# Recognizing an exposed strand on flavin reductase

A β-strand at a protein surface poses a mixed chemical problem. Its backbone is polar, while its side chains may be oily, polar or charged, and a partner must compensate for the water it displaces from each polar group. The site considered here, on flavin reductase (NADPH) from Actinomycetes, is built around such a strand, with loops and part of a helix alongside.

Target sequence: MTEHTVHVEAVADRTTPDRFRAMMSGFPTGVGVVTTTGHDGAPRGMTCSSVCSVTLKPPTLLVCLRHGSPTLEAILERGTFAVNLLHEGAQGTAELFASGNPERFHLVPWEQGADSGGPHLVQDAHTVADCDVSALHRTGDHVTVFGEARLITQRHALPPLLYGLRQFRTWSRL

Starting design, a helical minibinder of 74 residues: MSVTVEDLRRAVRELRRNPPPDPERNKEAVESIYLNVQLYARLGKIRPDERDEVIRRLMAELERLLRRYAREAR

In silico complex, binder last:
């Protein structure tokens, strides 16, 4: 006899925004901060968990950024950006850059070298990818930004910050 | 990665010949091409001195399509 024994068929239902958010919350990610420099030389940055590896040759990633964000606008002007992958101790920085706090670049250490795609969050990122924009795709209220990862810098040998089930988690406490 | 003006023109021609059935998706497709043309022009990947008129015509065509598909998506 079947193991119990009751076969319950899953029932498909129409996708809603709430059902989609619930599904995606069960797909844990790392946490990043996407950064660039505006035309005025001022840093721009925002927290982003929509980072995906695309292909190895050339080494390409994507990030999805809301249309109208100051960070996206600066990326479109400059053509470069950095992806700062946050380590497990950097939850406060993730929240700070998600909030849009105008003082965020005065509250965390950062630097940018001549060859960087944008500011490096030197205290909070375990690894940074400096990217050149290679393509863009508008979907709804977001733009997918494809970037060729030109340089990769390991800043700290620390485990990643995680996000899932609408909560931050540290890798070390799983 | 090299994208030519002819690649972009071919994408516009294909969209016009075989548009997606959904006006909102048509608008998104045109917006995506428009963003990439702007990007490649800003980055100097389209030679301005030989292609200024071609780029201008392509942008004007994309703007007309955007207005059309925005009305249809209404």
């Amino acid at each position: 006899m079947t193991e119990h024994t009751v076969h319950v068929e899953a029932v498909a239902d129409r996708t809603t925004p709430d059902r989609f958010r619930a599904m995606m919350s069960g797909f844990p990610t790392g946490v990043g901060v996407v950064t660039t420099t505006g035309h005025d030389g001022a840093p721009r940055g925002m927290t982003c968990s929509s980072v995906c590896s695309v292909t190895l040759k050339p080494p390409t990633l994507l990030v999805c950024l809301r249309h109208g964000s100051p960070t996206l606008e600066a990326i479109l002007e400059r053509g470069t950006f950095a992806v700062n992958l946050l380590h497990e101790g950097a939850q406060g920085t993730a929240e700070l850059f998600a909030s849009g706090n105008p003082e965020r670049f005065h509250l965390v250490p950062w630097e940018q070298g001549a060859d960087s795609g944008g500011p490096h969050l030197v205290q909070d990122a375990h690894t940074v990818a400096d990217c050149d924009v290679s393509a863009l795709h508008r979907t709804g209220d977001h733009v997918t930004v494809f970037g060729e990862a030109r340089l990769i810098t390991q800043r700290h040998a620390l485990p990643p910050l995680l996000y899932g089930l609408r909560q931050f988690r540290t890798w070390s406490r799983l | 990665m090299s994208v030519t003006v002819e690649d972009l023109r071919r994408a516009v021609r294909e969209l016009r010949r075989n548009p997606p059935p959904d006006p909102e998706r048509n608008k998104e497709a045109v917006e995506s091409i428009y963003l990439n043309v702007q990007l490649y022009a800003r980055l100097g990947k389209i030679r301005p001195d030989e292609r200024d008129e071609v780029i201008r015509r392509l942008m004007a065509e994309l703007e007309r399509l955007l207005r059309r598909y925005a009305r249809e998506a209404r």

All structures and binding outcomes described here are computed predictions, and none has been measured. Each candidate carries one or more substitutions and is compared with the template, the best design up to that point.

## Glu28→Arg + Leu35→Val

Glu28→Arg + Leu35→Val is predicted to weaken binding to the target. Both positions lie in the binder's second helix, which faces the site. In the template, Glu28 rests on target Thr139 and hydrogen-bonds to the backbone of Gly140, while the binder's Leu35 lies against target Leu136 and Val143.

The candidate cannot be placed reliably, so its contacts are unknown. Arginine may be repelled by target Arg138, and valine may be too short for the nonpolar patch, but these effects cannot be separated. The template stands.

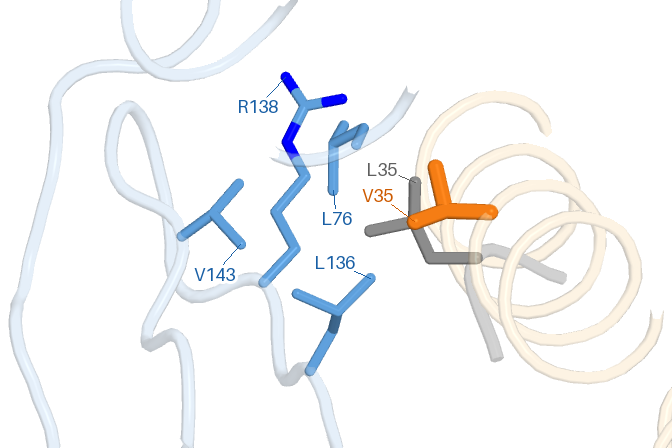
Leu35→Val near target Leu76, Leu136, Arg138 and Val143, with the old side chain in gray, the new one in orange and target residues in blue. These views use one predicted model apiece and draw its polar contacts as dashes; the description keeps to bonds found in a majority of the models.

## Glu28→Asp

With Glu28→Asp, predicted binding improves. Aspartate keeps the contact with target Thr139 and the hydrogen bond to the Gly140 backbone, and it also settles against target Arg138. Since the charge is unchanged, the gain plausibly comes from a better fit to this end of the strand. Asp28 enters the template.

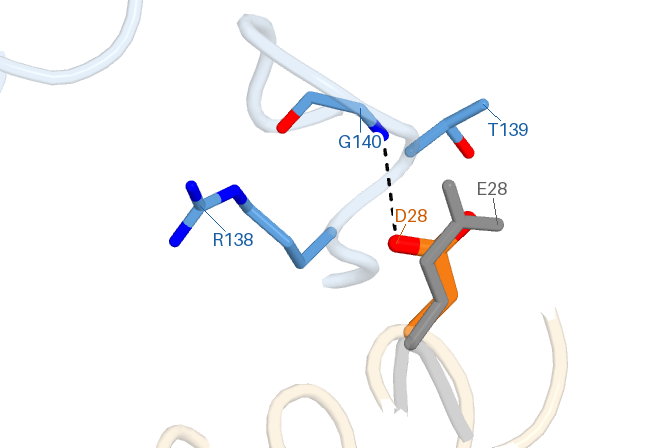
Glu28→Asp beside target Arg138, Thr139 and Gly140.

## Val3→Phe + Glu31→Val + Asn36→Glu + Arg42→Ile

For this combination, the prediction is sharply reduced binding. In the template, Glu31 forms a salt bridge with target Arg138, Asn36 hydrogen-bonds to the backbone of target Leu136, and Arg42 leans on target Glu77. Val3, in the binder's opening loop, only grazes target Ser134.

No dependable bound structure emerges. Valine cannot form the salt bridge, glutamate lacks asparagine's hydrogen-bond donor, and isoleucine removes a positive charge beside an acid. Any of these could contribute, and none of the substitutions is kept.

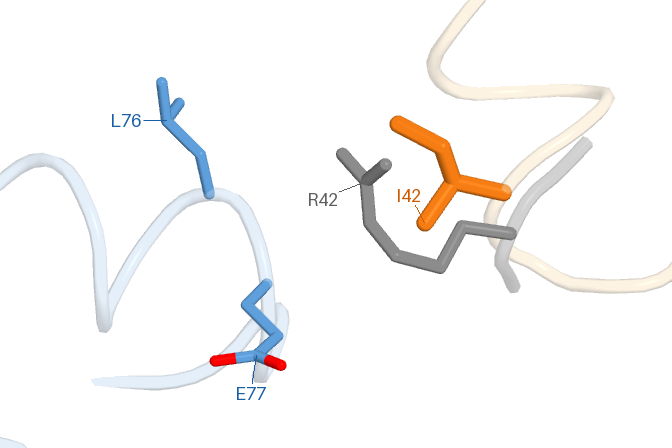
Arg42→Ile near target Leu76 and Glu77, with the candidate superimposed on the template's pose.

## Arg25→Leu + Lys27→Arg + Asp28→Glu + Tyr34→His

According to the model, this set of second-helix substitutions probably lowers affinity. The binder's Arg25 and Tyr34 have no persistent target contacts, and its Lys27 sits near the like charge of target Arg138, a repulsion that arginine would not be expected to relieve.

The candidate's placement is uncertain. Asp28→Glu undoes the earlier gain and is a reasonable suspect, although its companions may also matter. The template is retained.

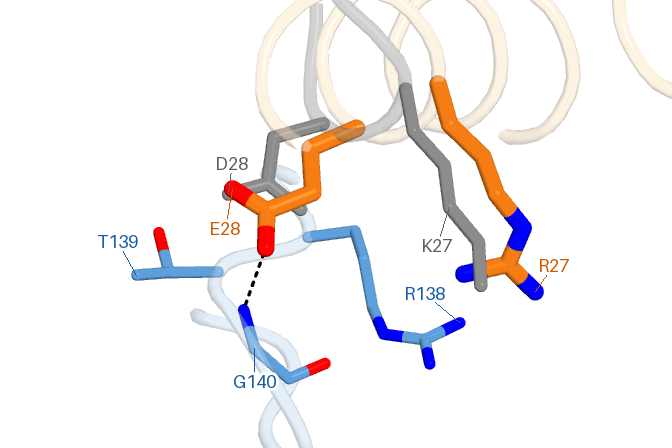
Asp28→Glu and Lys27→Arg with target Arg138, Thr139 and Gly140.

## Ser32→Ala

The Ser32→Ala candidate is expected to bind far more weakly than the template. From the middle of the second helix, Ser32 touches and hydrogen-bonds to target His137, and also bonds to the backbone of target Arg138.

Alanine differs only by the missing hydroxyl, yet it yields no convincing complex. Because alanine generally favors helices, lost hydrogen bonding is a likelier explanation than a damaged fold. Serine stays.

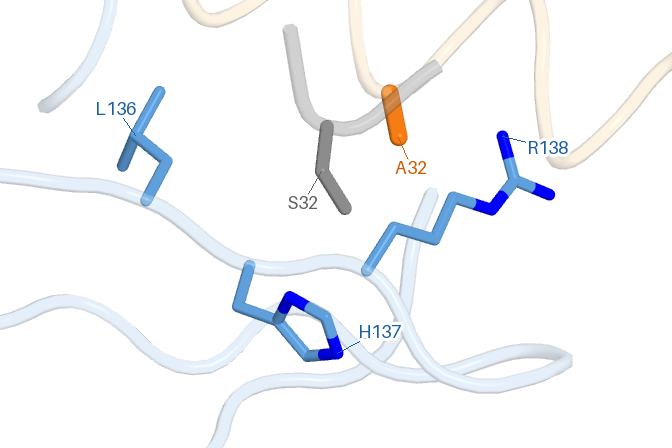
Ser32→Ala facing target Leu136, His137 and Arg138.

## Pro23→Ala + Asn36→Asp

After Pro23→Ala + Asn36→Asp, the modelled interface is plausibly much less stable. Pro23, early in the binder's second helix, has no lasting contact with the target. Asn36 lies against target Leu136 and hydrogen-bonds to its backbone.

The new contacts are unresolved. Suspicion falls on the exchange of an interface amide for a carboxylate, but this pair alone cannot exclude an effect of the proline. Neither substitution is adopted.

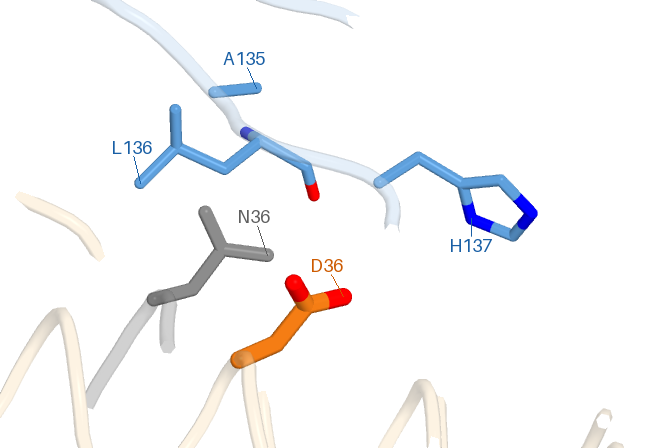
Asn36→Asp near target Ala135, Leu136 and His137, with the candidate overlaid on the template's pose.

## Met1→Leu

Met1→Leu leaves predicted binding essentially unchanged. Neither side chain engages the target steadily from the binder's amino terminus, so the exchange of one nonpolar group for another has little to act on. The template keeps methionine.

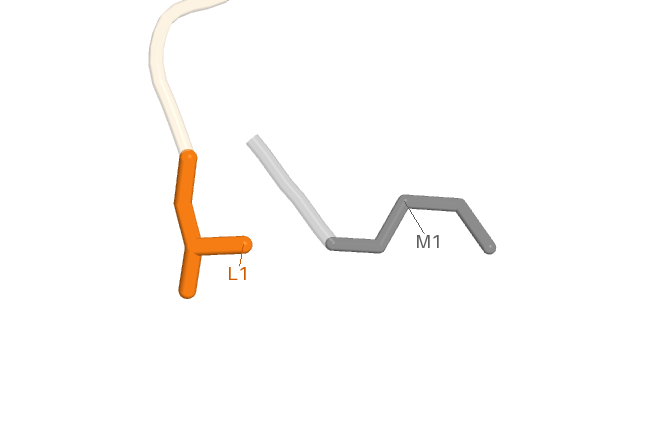
Met1→Leu, with the old binder superimposed on the new pose and no target residue close enough to draw.

## Leu43→Gln

With Leu43→Gln, computed binding improves. Leucine, late in the second helix, only brushes target Arg78 and Gly79. Glutamine instead hydrogen-bonds to the backbone of target Val133, which suggests that a little-used nonpolar group has become a polar anchor on the strand.

Elsewhere, the binder's Lys27 no longer sits close to target Arg138, which may also help. Gln43 is carried forward.

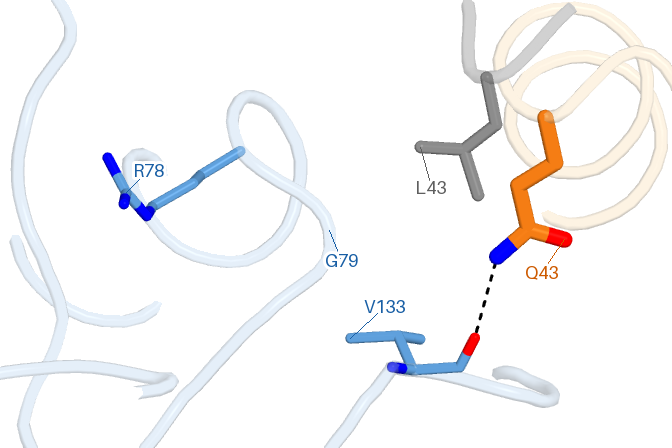
Leu43→Gln among target Arg78, Gly79 and Val133.

## Glu31→Arg + Leu35→His + Leu39→Met + Tyr40→Phe

The prediction for this candidate is a large loss of binding. In the template, Glu31 lies against target Arg138, Leu35 and Leu39 together cover target Val133, Leu136 and Val143, and Tyr40 hydrogen-bonds to the backbone of target Ser134.

Without a trustworthy placement, several explanations remain open. Arginine brings like charges together, histidine puts polarity on an oily patch, methionine changes the packing shape, and phenylalanine lacks tyrosine's hydroxyl. The template is unchanged.

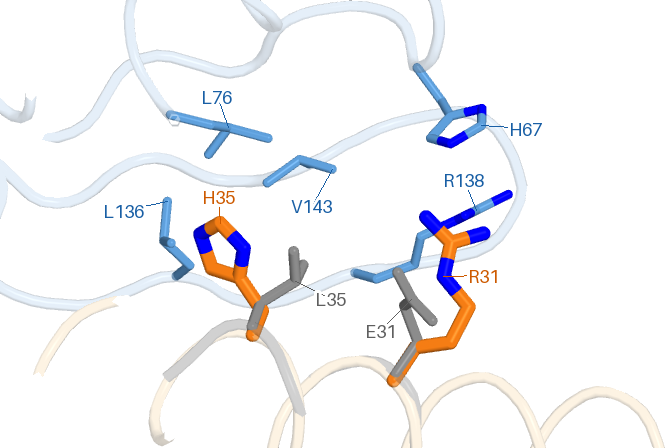
Glu31→Arg and Leu35→His, overlaid on the template's pose, with target His67, Leu76, Leu136, Arg138 and Val143.

## Asn36→Asp

By the model's estimate, Asn36→Asp probably lowers affinity greatly. The substitution now stands alone, and again no reliable complex results.

Aspartate has nearly the shape of asparagine but cannot ordinarily donate a hydrogen bond. If Asn36 donates to the backbone carbonyl of target Leu136, aspartate would set oxygen against oxygen and partly bury a charge. Asparagine is retained.

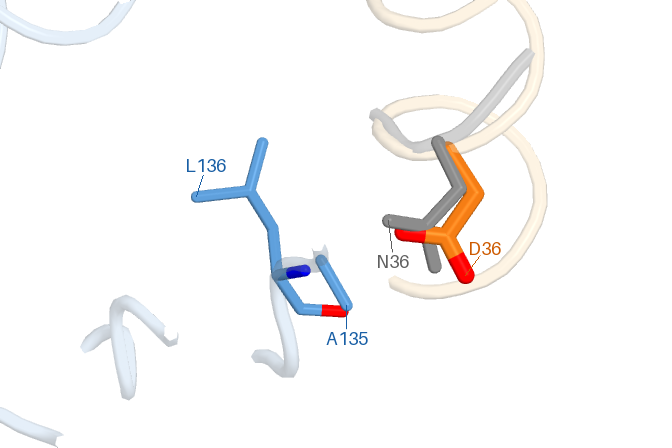
Asn36→Asp beside target Ala135 and Leu136, with the candidate placed on the template's pose.

## Pro23→Ala + Asp28→Glu

The Pro23→Ala + Asp28→Glu candidate is expected to show much weaker binding than the template. Binder position 23 makes no steady target contact with either residue. Glu28 still meets target Thr139 and the Gly140 backbone, but gives up aspartate's packing against target Arg138.

This agrees with the earlier preference for aspartate over glutamate. The contacts do not clearly account for so large a drop, however, and removing proline may contribute. Both substitutions are set aside.

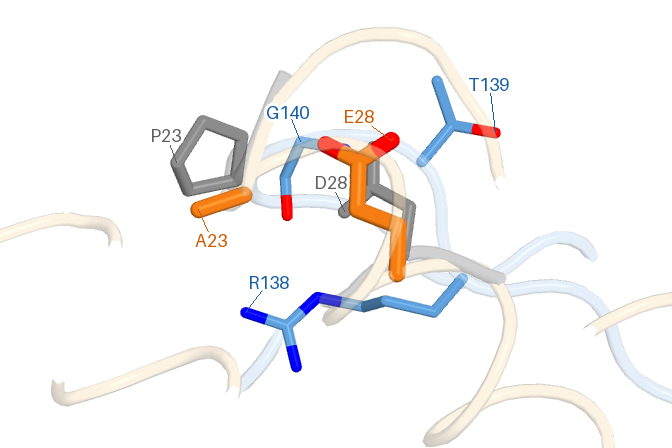
Asp28→Glu and Pro23→Ala with target Arg138, Thr139 and Gly140.

## Asp28→Asn + Glu31→Gln + Asn36→Gly + Leu39→Ala

After these substitutions, the predicted interface is plausibly far less stable. The template's Asp28 and Glu31 both touch target Arg138, and their amide counterparts have no charge to attract it. Glycine removes the side chain that meets target Leu136 and may loosen the helix, while alanine offers target Val133 and Leu136 less surface than leucine does.

The bound geometry is undetermined, and the loss cannot be apportioned. The template stands.

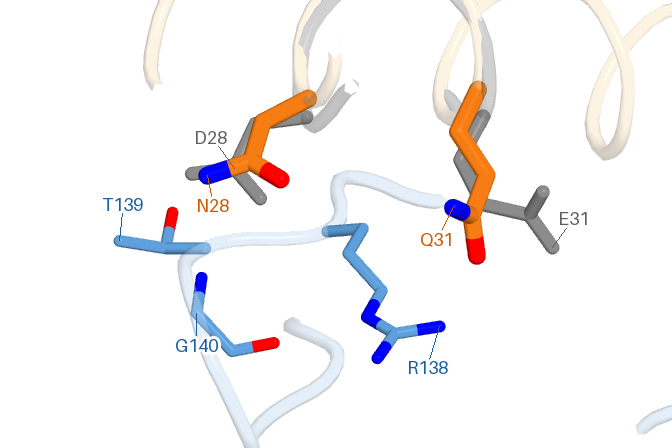
Glu31→Gln and Asp28→Asn, superimposed on the template's pose, near target Arg138, Thr139 and Gly140.

## Asp28→Leu + Glu31→Tyr + Asn36→Met + Leu39→Met

This combination is predicted to weaken binding severely. It replaces the acids beside target Arg138 and the amide at the target Leu136 backbone with more hydrophobic groups, and it exchanges the binder's Leu39 for a more flexible residue.

No credible arrangement is found for the complex. Added nonpolar surface apparently fails to make up for the contacts removed, though no single cause is isolated. Nothing is carried forward.

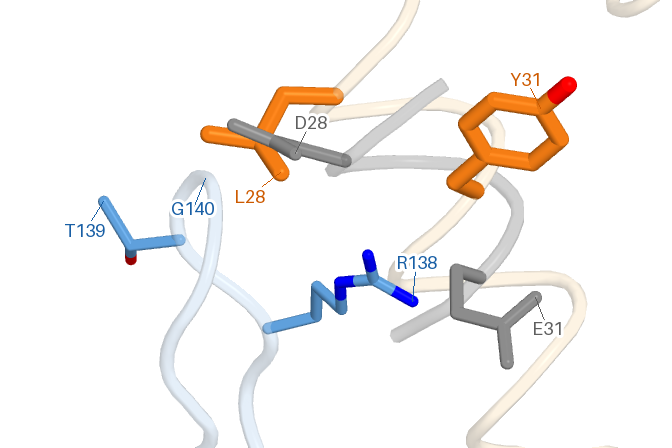
Asp28→Leu and Glu31→Tyr, overlaid on the template's pose, beside target Arg138, Thr139 and Gly140.

## Lys27→Glu + Ser32→Thr

With Lys27→Glu + Ser32→Thr, modelled binding improves. Threonine preserves the packing against target His137 and the hydrogen bond to the Arg138 backbone, but loses serine's hydrogen bond to the histidine. Together with the alanine result, this suggests that the backbone bond is the hydroxyl's more important job.

Binder position 27 has no persistent contact before or after, although a negative charge may suit the neighborhood of target Arg138. The contacts do not reveal which substitution supplies the gain, and both enter the template.

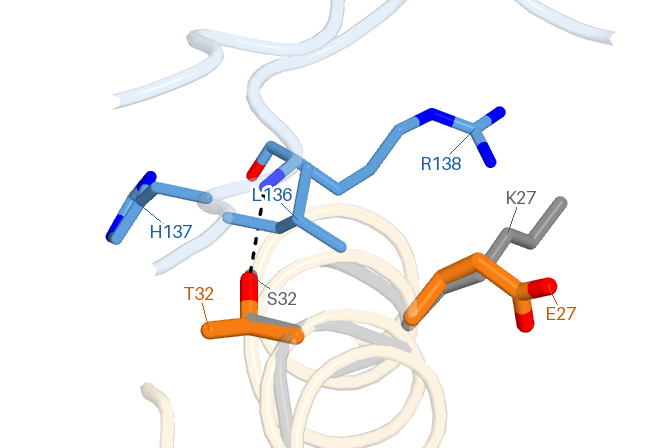
Ser32→Thr and Lys27→Glu with target Leu136, His137 and Arg138.

## Asp28→Trp + Glu31→Asp + Leu62→Asn + Arg68→Glu

For this set, the prediction is enhanced binding. Trp28 gives up aspartate's hydrogen bond to the target Gly140 backbone and spreads over Arg138, Thr139 and Gly140. The binder's Asp31 forms a salt bridge with target Arg138, which Glu31 only packs against in the current template. Positions 62 and 68, in the binder's third helix, make no steady target contact in either form.

Broad aromatic packing and the ion pair are both plausible contributors, but neither is tested alone. All four substitutions are carried forward.

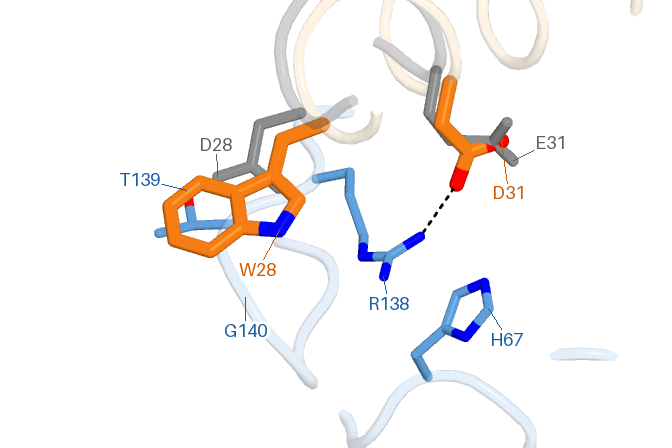
Asp28→Trp and Glu31→Asp near target His67, Arg138, Thr139 and Gly140.

## Arg51→Ala

According to the model, Arg51→Ala probably does not alter affinity appreciably. The position lies in the binder's third helix, and neither arginine nor alanine holds a contact with the target there. The template keeps arginine.

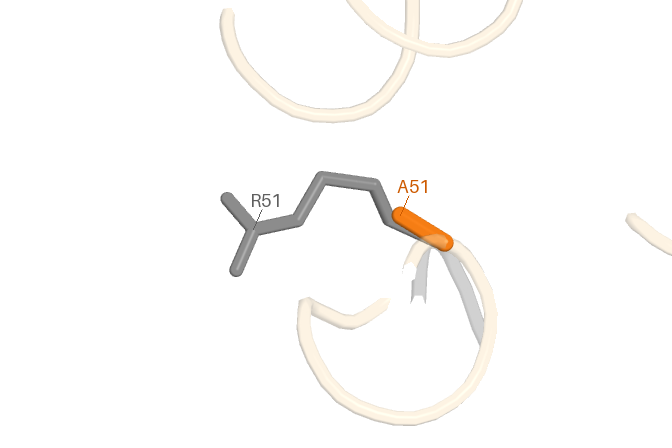
Arg51→Ala, with no target residue near enough to be shown.

## The final design and what the site asks of it

The best design overall is the template produced by Asp28→Trp + Glu31→Asp + Leu62→Asn + Arg68→Glu, which also inherits Glu27, Thr32 and Gln43. It is predicted to bind far better than the starting design, and its interface is modelled with confidence.

Final sequence: MSVTVEDLRRAVRELRRNPPPDPERNEWAVDTIYLNVQLYARQGKIRPDERDEVIRRLMAENERLLREYAREAR

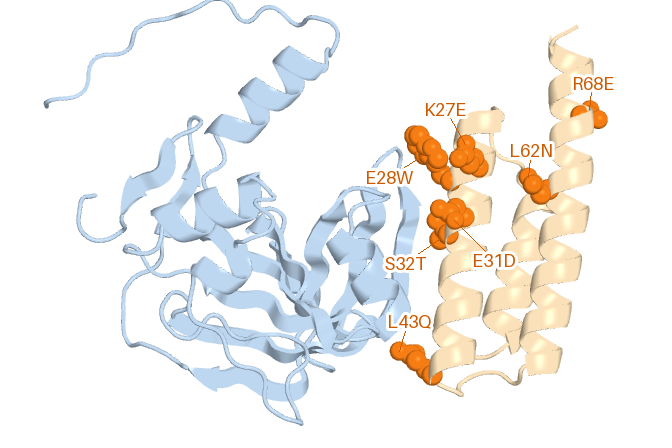
The whole final complex, with the target in pale blue, the binder in pale orange and the side chains that differ from the start as orange spheres.

The predictions favor a helix whose polar side chains follow the backbone of the target strand. The binder's Thr32, Asn36, Tyr40 and Gln43 hydrogen-bond to the main chain of target Arg138, Leu136, Ser134 and Val133, respectively. Single substitutions support a small hydroxyl-bearing residue at 32 and neutral amides at 36 and 43. The case for tyrosine at 40 is less direct.

Alongside this polar row, the favored design uses leucines at 35 and 39 to cover target Leu76, Val133, Leu136 and Val143, while its Arg42 rests on target Glu77 and bonds to that residue's backbone. Target Arg138 is met by acids and close packing: the binder's Glu27 and Asp31 both form salt bridges with it in the final model, and Trp28 lies against it, as aspartate at that position also can.

The predictions argue most clearly against removing the hydroxyl at binder position 32 or placing a carboxylate at 36, and they disfavor glutamate at 28. Combined substitutions suggest more tentatively that a binder should avoid positive charge at 28 and 31, and smaller or polar replacements for the leucines at 35 and 39.